Review of an antibody Fv designed against a DUF3606 protein

The target was a DUF3606 domain-containing protein from Pseudomonadota, with the sequence: MSDKVTISDIRRAGHCVSGAKAWFERHNLDFRDFIKNGIDEETFLASGDALGVAVVEHKRKLGNDG

The starting Fv, numbered sequentially along each chain, was: VH: EVQLQESGPGLAKPSQTLSLTCSVTGSSITRGEWNWIRKFPGNKLEYMGYIDYSGSTYYNPSLKSQISITRDTSKNHYYLQLNSVTTEDTATYYCAREDRVKSNLAVWGTGTTVTVSS VL: DIVLTQSPASLPVSLGQRATISCRASKSYDEDIAALLHWYQQKPGQPPKPLIYLLDDLESGVPARFSGSGSGTDFTLNIHPVEEEDAATYYCQHSFDLPFTFGGGTKLEIK

Structure prediction before any mutation:
């Protein structure tokens, strides 16, 4: 739970949900499962994409919410 | 368990600044997202904005020139200010915590009613 | 802003029957994003109570006679069978984008 990225983290980082959907599709990640359950930080970062890194860095910089 | 309780003046006059407090117990406000919602006469709900665990805010654009959300982490309180109120700001005001996984407003305060009248 | 239009505004229903409450969004979203739709129950003198989150997941303690469904622009809350304690106003709310918006509410009345 605390190691997961959720849709709220994406919104907090200033990104829209439609942009997140497109990002998940480009990286062959299951967006429906993400909406329902979140995604591990490691899986999210594995893309190497600057967006994924920015969202995780924003989440980590401000601390986890359990 | 997380509990939220609003407090406010009950009555305000037009052109005044409305100030409300949300007192939070059972969780630190340095965790999560802390929201304000209001319900108008006629039962319409309006999302007003949030302050998050870092102190960053979001305001509904419909309110952006009027609204300010702040917090006092030492008291575990967060606040709503609404400037230059009119009778159209008469509503029941709720504070609520977002569930970051469910993406809904999972815990609500009991609400405080504010009437704006001359 | 996304407008959520609920219908009907008032819904009289007999005990034991089915209540169907509609919520329509002003923009269409694909089926995955459309899952960011939630339902609340509000009784007089109480705050809204979470009922259904993420389209079709029941909040803890909510009985199985409540269900949610929908896609695109059209979303539905069903209650079957309707019981006495279900008399309340029901609201849909989206978290597709900010600002979040609510439907106008549907008042369920037991006749």
């Amino acid at each position: 739970m605390s190691d997961k990225v959720t849709i709220s983290d994406i919104r907090r980082a200033g990104h829209c949900v439609s942009g997140a959907k497109a990002w998940f599709e480009r990286h062959n990640l299951d967006f429906r499962d993400f909406i329902k359950n979140g995604i591990d930080e490691e899986t999210f970062l594995a893309s190497g994409d600057a967006l994924g890194v920015a969202v995780v860095e924003h989440k980590r910089k401000l601390g986890n919410d359990g | 368990e997380v509990q939220l309780q609003e407090s406010g003046p009950g009555l305000a006059k037009p052109s005044q600044t409305l100030s409300l407090t949300c007192s939070v117990t059972g969780s630190s406000i340095t965790r999560g997202e802390w929201n304000w919602i209001r319900k108008f006469p006629g039962n319409k709900l309006e999302y007003m904005g949030y302050i998050d665990y870092s102190g960053s805010t979001y305001y509904n654009p419909s309110l952006k020139s009027q609204i300010s959300i702040t917090r006092d982490t030492s008291k575990n309180h967060y606040y709503l200010q609404l400037n230059s109120v009119t009778t159209e700001d008469t509503a029941t005001y709720y504070c609520a915590r977002e569930d970051r996984v469910k993406s809904n407003l999972a815990v609500w305060g009991t609400g405080t009613t504010v009437t704006v009248s001359s | 802003d996304i407008v959520l239009t609920q219908s009907p505004a008032s819904l009289p229903v007999s005990l034991g029957q089915r209540a169907t409450i509609s919520c329509r969004a002003s923009k269409s979203y694909d089926e995955d994003i459309a899952a960011l739709l939630h339902w609340y129950q509000q009784k007089p003198g109480q705050p809204p109570k979470p009922l259904i989150y993420l389209l079709d997941d029941l909040e803890s303690g909510v009985p199985a006679r409540f269900s949610g469904s929908g896609s695109g622009t059209d979303f539905t809350l069903n209650i079957h069978p309707v019981e006495e304690e279900d008399a309340a106003t029901y609201y849909c709310q989206h978290s597709f984008d900010l600002p979040f918006t609510f439907g106008g509410g549907t008042k369920l009345e037991i006749k």

All structures and binding outcomes described here were computed, and none was measured.

The first mutant combined heavy-chain E33Y + light-chain I33L. Glu33 had formed a salt bridge with target Arg12, and Ile33 had rested against target Val17. The mutant ranked lower than the starting design, which remained the incumbent. Tyr33 lay against target Arg12 and Leu62, and Leu33 additionally reached target Phe31, but the Arg12 salt bridge disappeared, as did one between light-chain Asp32 and target Arg32. The added nonpolar contact probably could not repay the lost charge pairing.

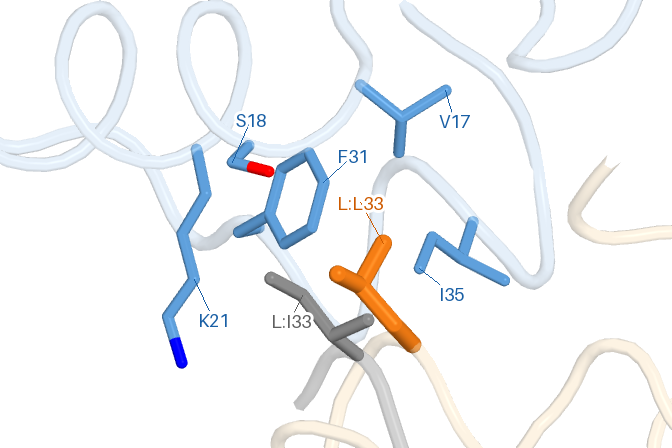
Light-chain I33L near target Val17 and Phe31, with the old side chain gray, the new one orange and target residues blue. The close-ups each come from a single predicted structure, whose polar contacts are dashed; the text counts only contacts that most of the models share.

Next came heavy-chain V101S + light-chain D32W + L54W. Val101 had touched target Met1, and Leu54 had contacted target Lys36, including through a backbone hydrogen bond. Asp32, in CDR-L1, had paired with target Lys21 and Arg32 while lying against Phe31. The combination was predicted to destabilize the complex. No reliable pose emerged, though removing an acid from between basic residues was a plausible cause.

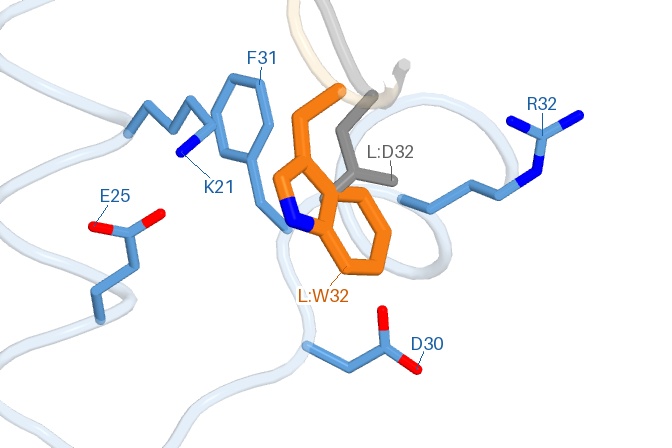
Light-chain D32W with target Lys21, Phe31 and Arg32.

Light-chain L36E + F100Y altered a leucine nestled against target Ile7, Val17 and Ile35, and a phenylalanine beside target Arg11. The result was a predicted loss. The new contacts were uncertain, but placing a carboxylate on that hydrophobic patch would be expected to carry a desolvation cost.

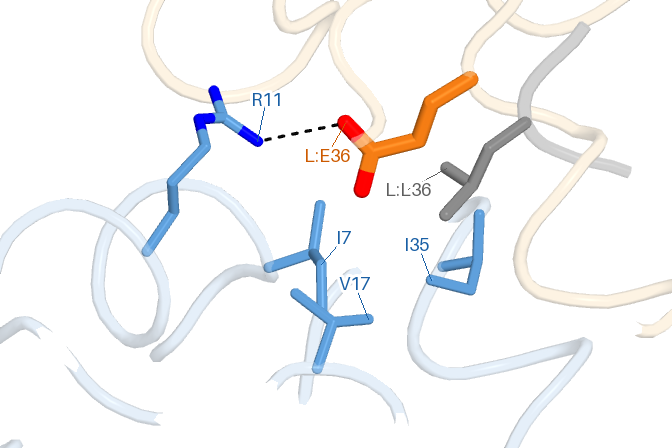
Light-chain L36E with target Ile7, Val17 and Ile35.

In heavy-chain S103T + light-chain E31K + D32G, Ser103 had hydrogen-bonded to target Arg11, Glu31 had grazed target Arg32, and Asp32 had bridged target Lys21 and Arg32. These substitutions were predicted to be harmful. Without a dependable structure, one could only infer that a more positive CDR-L1 suited its basic neighbors poorly.

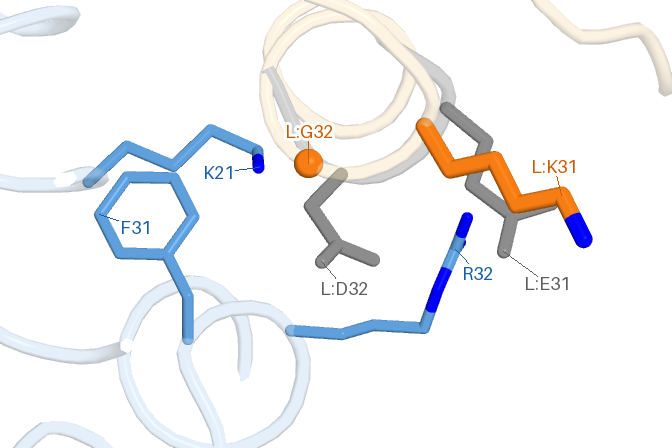
Light-chain E31K + D32G near target Lys21, Phe31 and Arg32.

Heavy-chain E98S + light-chain D32Y + L55W changed the same aspartate along with Glu98, a CDR-H3 residue that had hydrogen-bonded to target Ser8 and paired with Arg11. Leu55 had made no consistent contact. This mutant ranked below the incumbent. Tyr32 lay against target Lys21, Phe31 and Arg32, and Trp55 reached target Arg32 and Lys36, but Ser98 merely brushed target Gly66. Aromatic contact seemed a poor replacement for the salt bridges of the two acids.

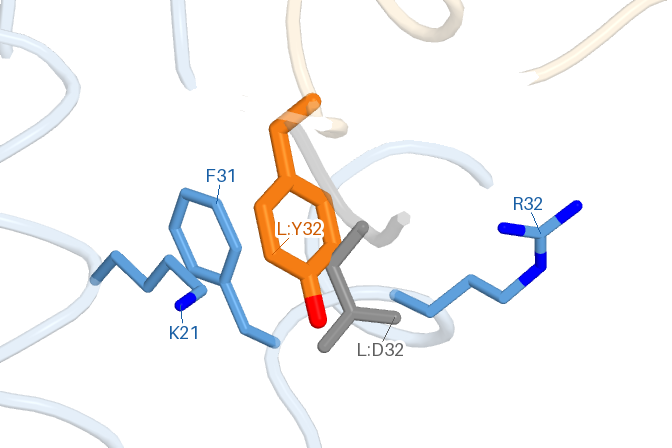
Light-chain D32Y beside target Lys21, Phe31 and Arg32.

Heavy-chain Y53W + S103H + light-chain D56N followed. Tyr53, in CDR-H2, had leaned on target Arg12 and Leu62, Ser103 had bonded to target Arg11, and Asp56 had paired with target Lys36. The set was predicted to be damaging. Trp53 contacted target Leu62 and Gly63, and His103 reached target Ile7 and Ile35, while Asn56 let go of the target. Hydrogen bonds from CDR-H3 to target Thr6 and Ser8 also vanished, so the larger rings may have disturbed the fit, compounding the lost salt bridge.

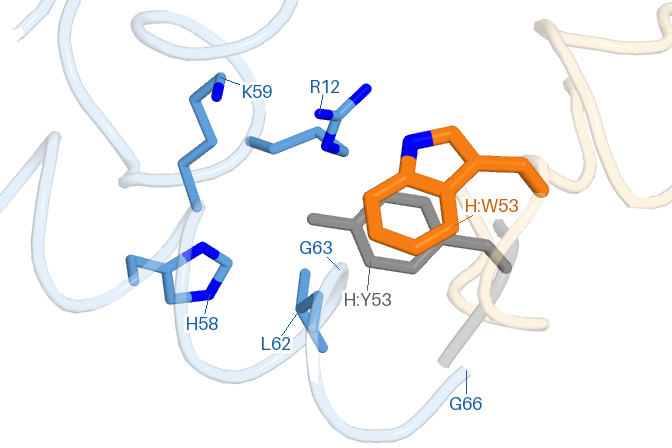
Heavy-chain Y53W with target Arg12, Leu62 and Gly63.

Heavy-chain Y53R + R97K + S103N revisited Tyr53 and Ser103 and also replaced Arg97, a salt-bridge partner of target Asp65. Together they were predicted to be tolerated, with no clear gain, and were not kept. Lys97 lost contact, but Arg53 took up target Asp65, albeit close to the positive charge of target Arg12. Asn103 preserved the bond to target Arg11 and touched Ile7. Gains and losses apparently canceled.

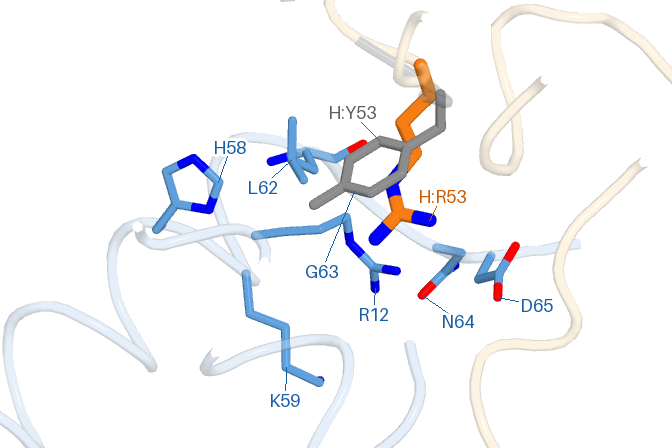
Heavy-chain Y53R with target Arg12, Leu62 and Asp65.

Heavy-chain E98L + light-chain L36M replaced the glutamate that engaged target Ser8 and Arg11 and the leucine on the hydrophobic patch. The pair ranked lower. Met36 still met target Ile7, Val17 and Ile35, whereas Leu98 hardly reached target Ser8, and heavy-chain Ser103 lost its bond to target Arg11. This pointed to the glutamate as the costlier removal, although neither substitution was tried alone.

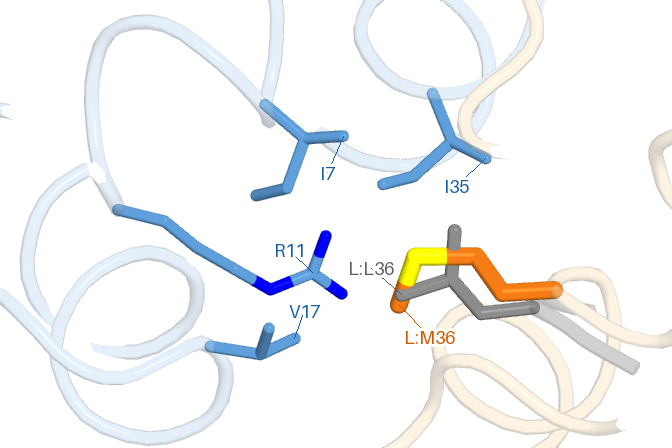
Light-chain L36M among target Ile7, Val17 and Ile35.

Heavy-chain S103E + light-chain L54Y + D97T changed residues that had, respectively, bonded to target Arg11, contacted Lys36 and skimmed Val17. A large predicted loss followed. The complex could not be modelled reliably, so contacts did not explain the drop.

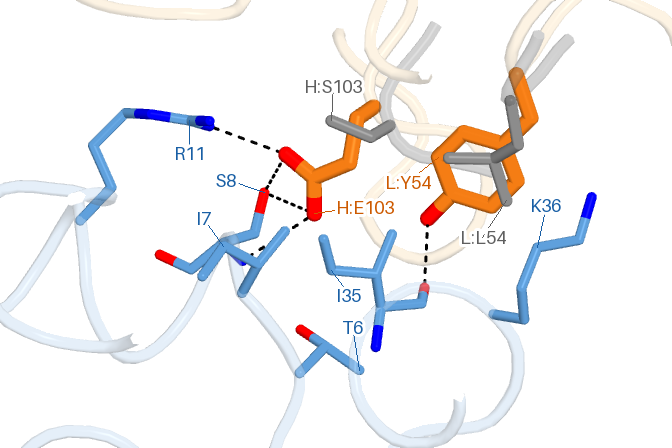
Heavy-chain S103E + light-chain L54Y with target Ile7, Arg11, Ile35 and Lys36.

In heavy-chain D52Y + light-chain I33L + L36N, Asp52 had lightly touched target Arg12, while Ile33 and Leu36 had covered the patch around target Val17. This mutant ranked far lower than the incumbent. Its pose was unresolved, but as with glutamate, a polar side chain at light-chain position 36 may have been a liability.

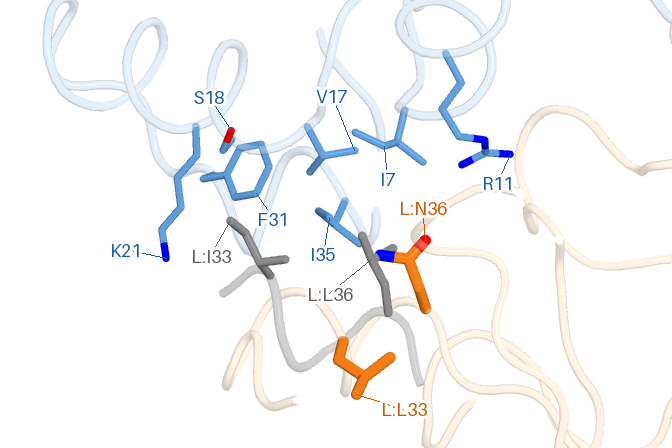
Light-chain I33L + L36N near target Ile7, Val17, Phe31 and Ile35.

Light-chain D32K + F96L reversed the charge facing target Lys21 and Arg32 and shortened a side chain at the fringe of target Val17. It was predicted to destabilize the complex. Charge repulsion was a reasonable suspect, though there was no trustworthy pose to confirm it.

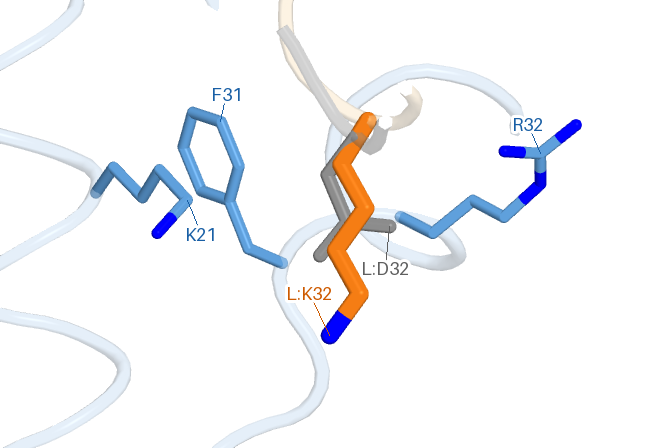
Light-chain D32K with target Lys21, Phe31 and Arg32.

Heavy-chain G32S + light-chain S95G involved a glycine with no persistent contact and a serine whose backbone bonded to target Arg11. The exchange was predicted to be harmless, but the starting design stayed the incumbent. Ser32 found no partner, and Gly95 kept the backbone bond, which needed no side chain. Heavy-chain Ser103 lost its own bond to target Arg11, suggesting that this one was dispensable.

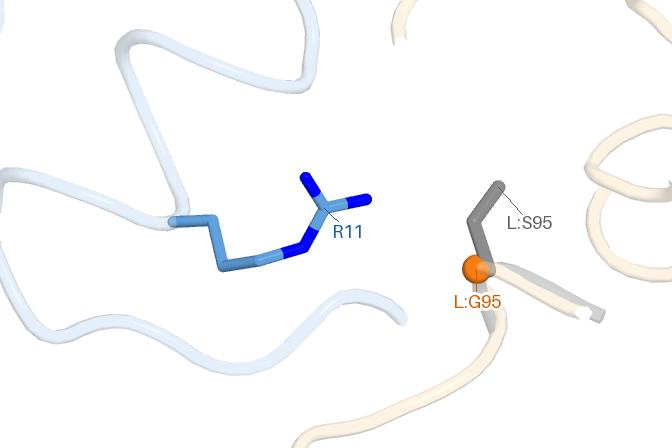
Light-chain S95G beside target Arg11.

Heavy-chain R100S + light-chain A35L came next. Arg100 had hydrogen-bonded to target Lys4 and Thr6 and paired with Asp9, while sitting near the positive charges of target Arg12 and Lys59. Ala35 had only skirted target Arg32 and Ile35. The mutant ranked higher and became the incumbent. Ser100 hydrogen-bonded to target Thr6, and Leu35 settled against target Arg32, Ile35 and Lys36. Relief of repulsion, fuller packing or both could have outweighed the lost salt bridge.

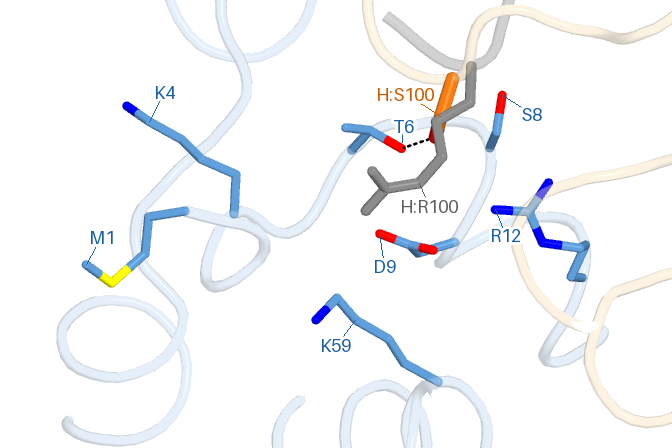
Heavy-chain R100S with target Lys4, Thr6, Asp9, Arg12 and Lys59.

On that background, heavy-chain V101L + light-chain E31P replaced a valine that now brushed target Thr6, Ile35 and Lys36, and a glutamate at the edge of target Arg32. The pair was predicted to be advantageous and was carried forward. Leu101 made firmer contact with target Thr6, while Pro31 remained peripheral. The longer side chain may have filled space, or proline may have stiffened CDR-L1.

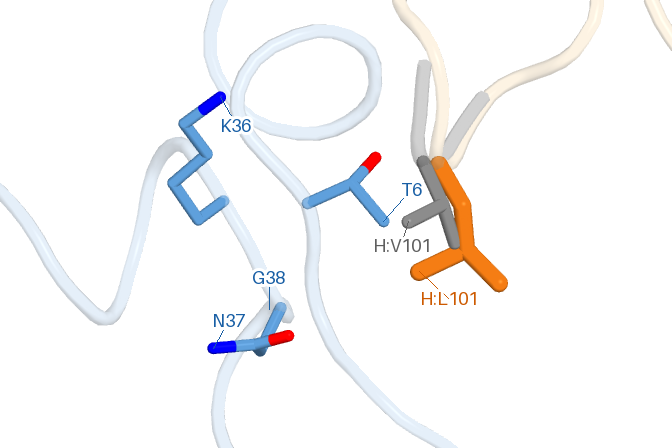
Heavy-chain V101L near target Thr6, Lys36 and Asn37.

Heavy-chain Y53H + S56G + S103V was then applied. In the incumbent, Tyr53 lay against target Arg12 and Lys59 and bonded to the backbones of target His58 and Gly63. Ser56 grazed target His58, and Ser103 only faintly contacted target Ile7, Ser8 and Arg11. The outcome was a predicted gain, and all three substitutions were kept. His53 hydrogen-bonded to the backbones of target His58, Lys59 and Lys61, Val103 met target Ile7, and Gly56 made no lasting contact. Heavy-chain Leu101 shifted to target Lys4, and heavy-chain Ser100 lost its hydrogen bonds to the target. A better fit of the smaller ring and added hydrophobic contact were both possible explanations.

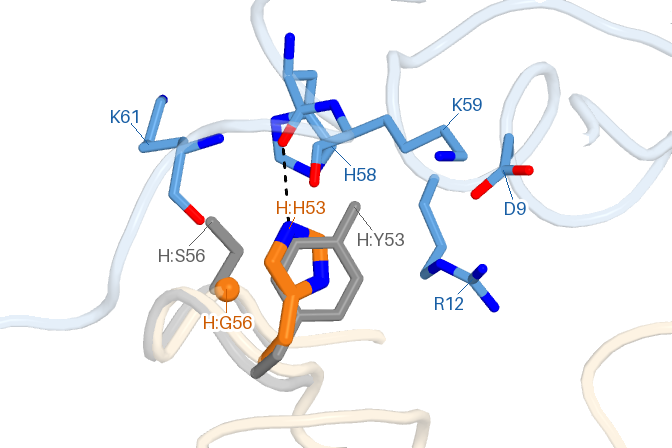
Heavy-chain Y53H + S56G with target Arg12, His58, Lys59 and Lys61.

The best design overall carried heavy-chain Y53H + S56G + R100S + V101L + S103V and light-chain E31P + A35L. It ranked far higher than the start, and its interface was modelled with confidence.

Its sequence was: VH: EVQLQESGPGLAKPSQTLSLTCSVTGSSITRGEWNWIRKFPGNKLEYMGYIDHSGGTYYNPSLKSQISITRDTSKNHYYLQLNSVTTEDTATYYCAREDSLKVNLAVWGTGTTVTVSS VL: DIVLTQSPASLPVSLGQRATISCRASKSYDPDIALLLHWYQQKPGQPPKPLIYLLDDLESGVPARFSGSGSGTDFTLNIHPVEEEDAATYYCQHSFDLPFTFGGGTKLEIK

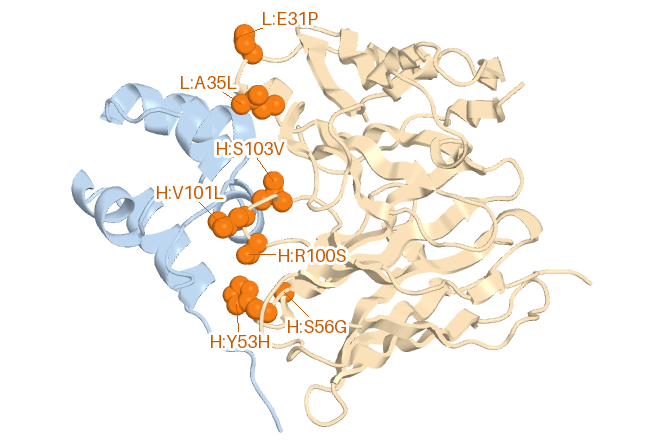
The final complex, with the target pale blue, the binder pale orange and side chains that differ from the start as orange spheres.

The predictions favored a binder that met this target's basic residues with acids. In the final model, light-chain Asp30 and Asp32 engaged target Lys21, with Asp32 also reaching Arg32, and light-chain Asp56 and Asp57 engaged target Lys36. Heavy-chain Glu33 and Glu98 paired with target Arg12, Glu98 having switched from Arg11. Target Arg11 was held by light-chain Leu98, Phe100 and the backbone at position 95.

They also favored aliphatic side chains over target Ile7, Val17 and Ile35, supplied by light-chain Ile33, Leu35 and Leu36 and heavy-chain Val103. Elsewhere on the heavy chain, the preferred combination had a compact hydrogen-bonding ring at 53, a small neutral residue at 100 and leucine at 101. Because substitutions always came in groups, these individual preferences remained inferences. The patterns to avoid were replacing light-chain Asp32 or heavy-chain Glu98, making light-chain position 36 polar, and trading an acid's salt bridges for aromatic bulk.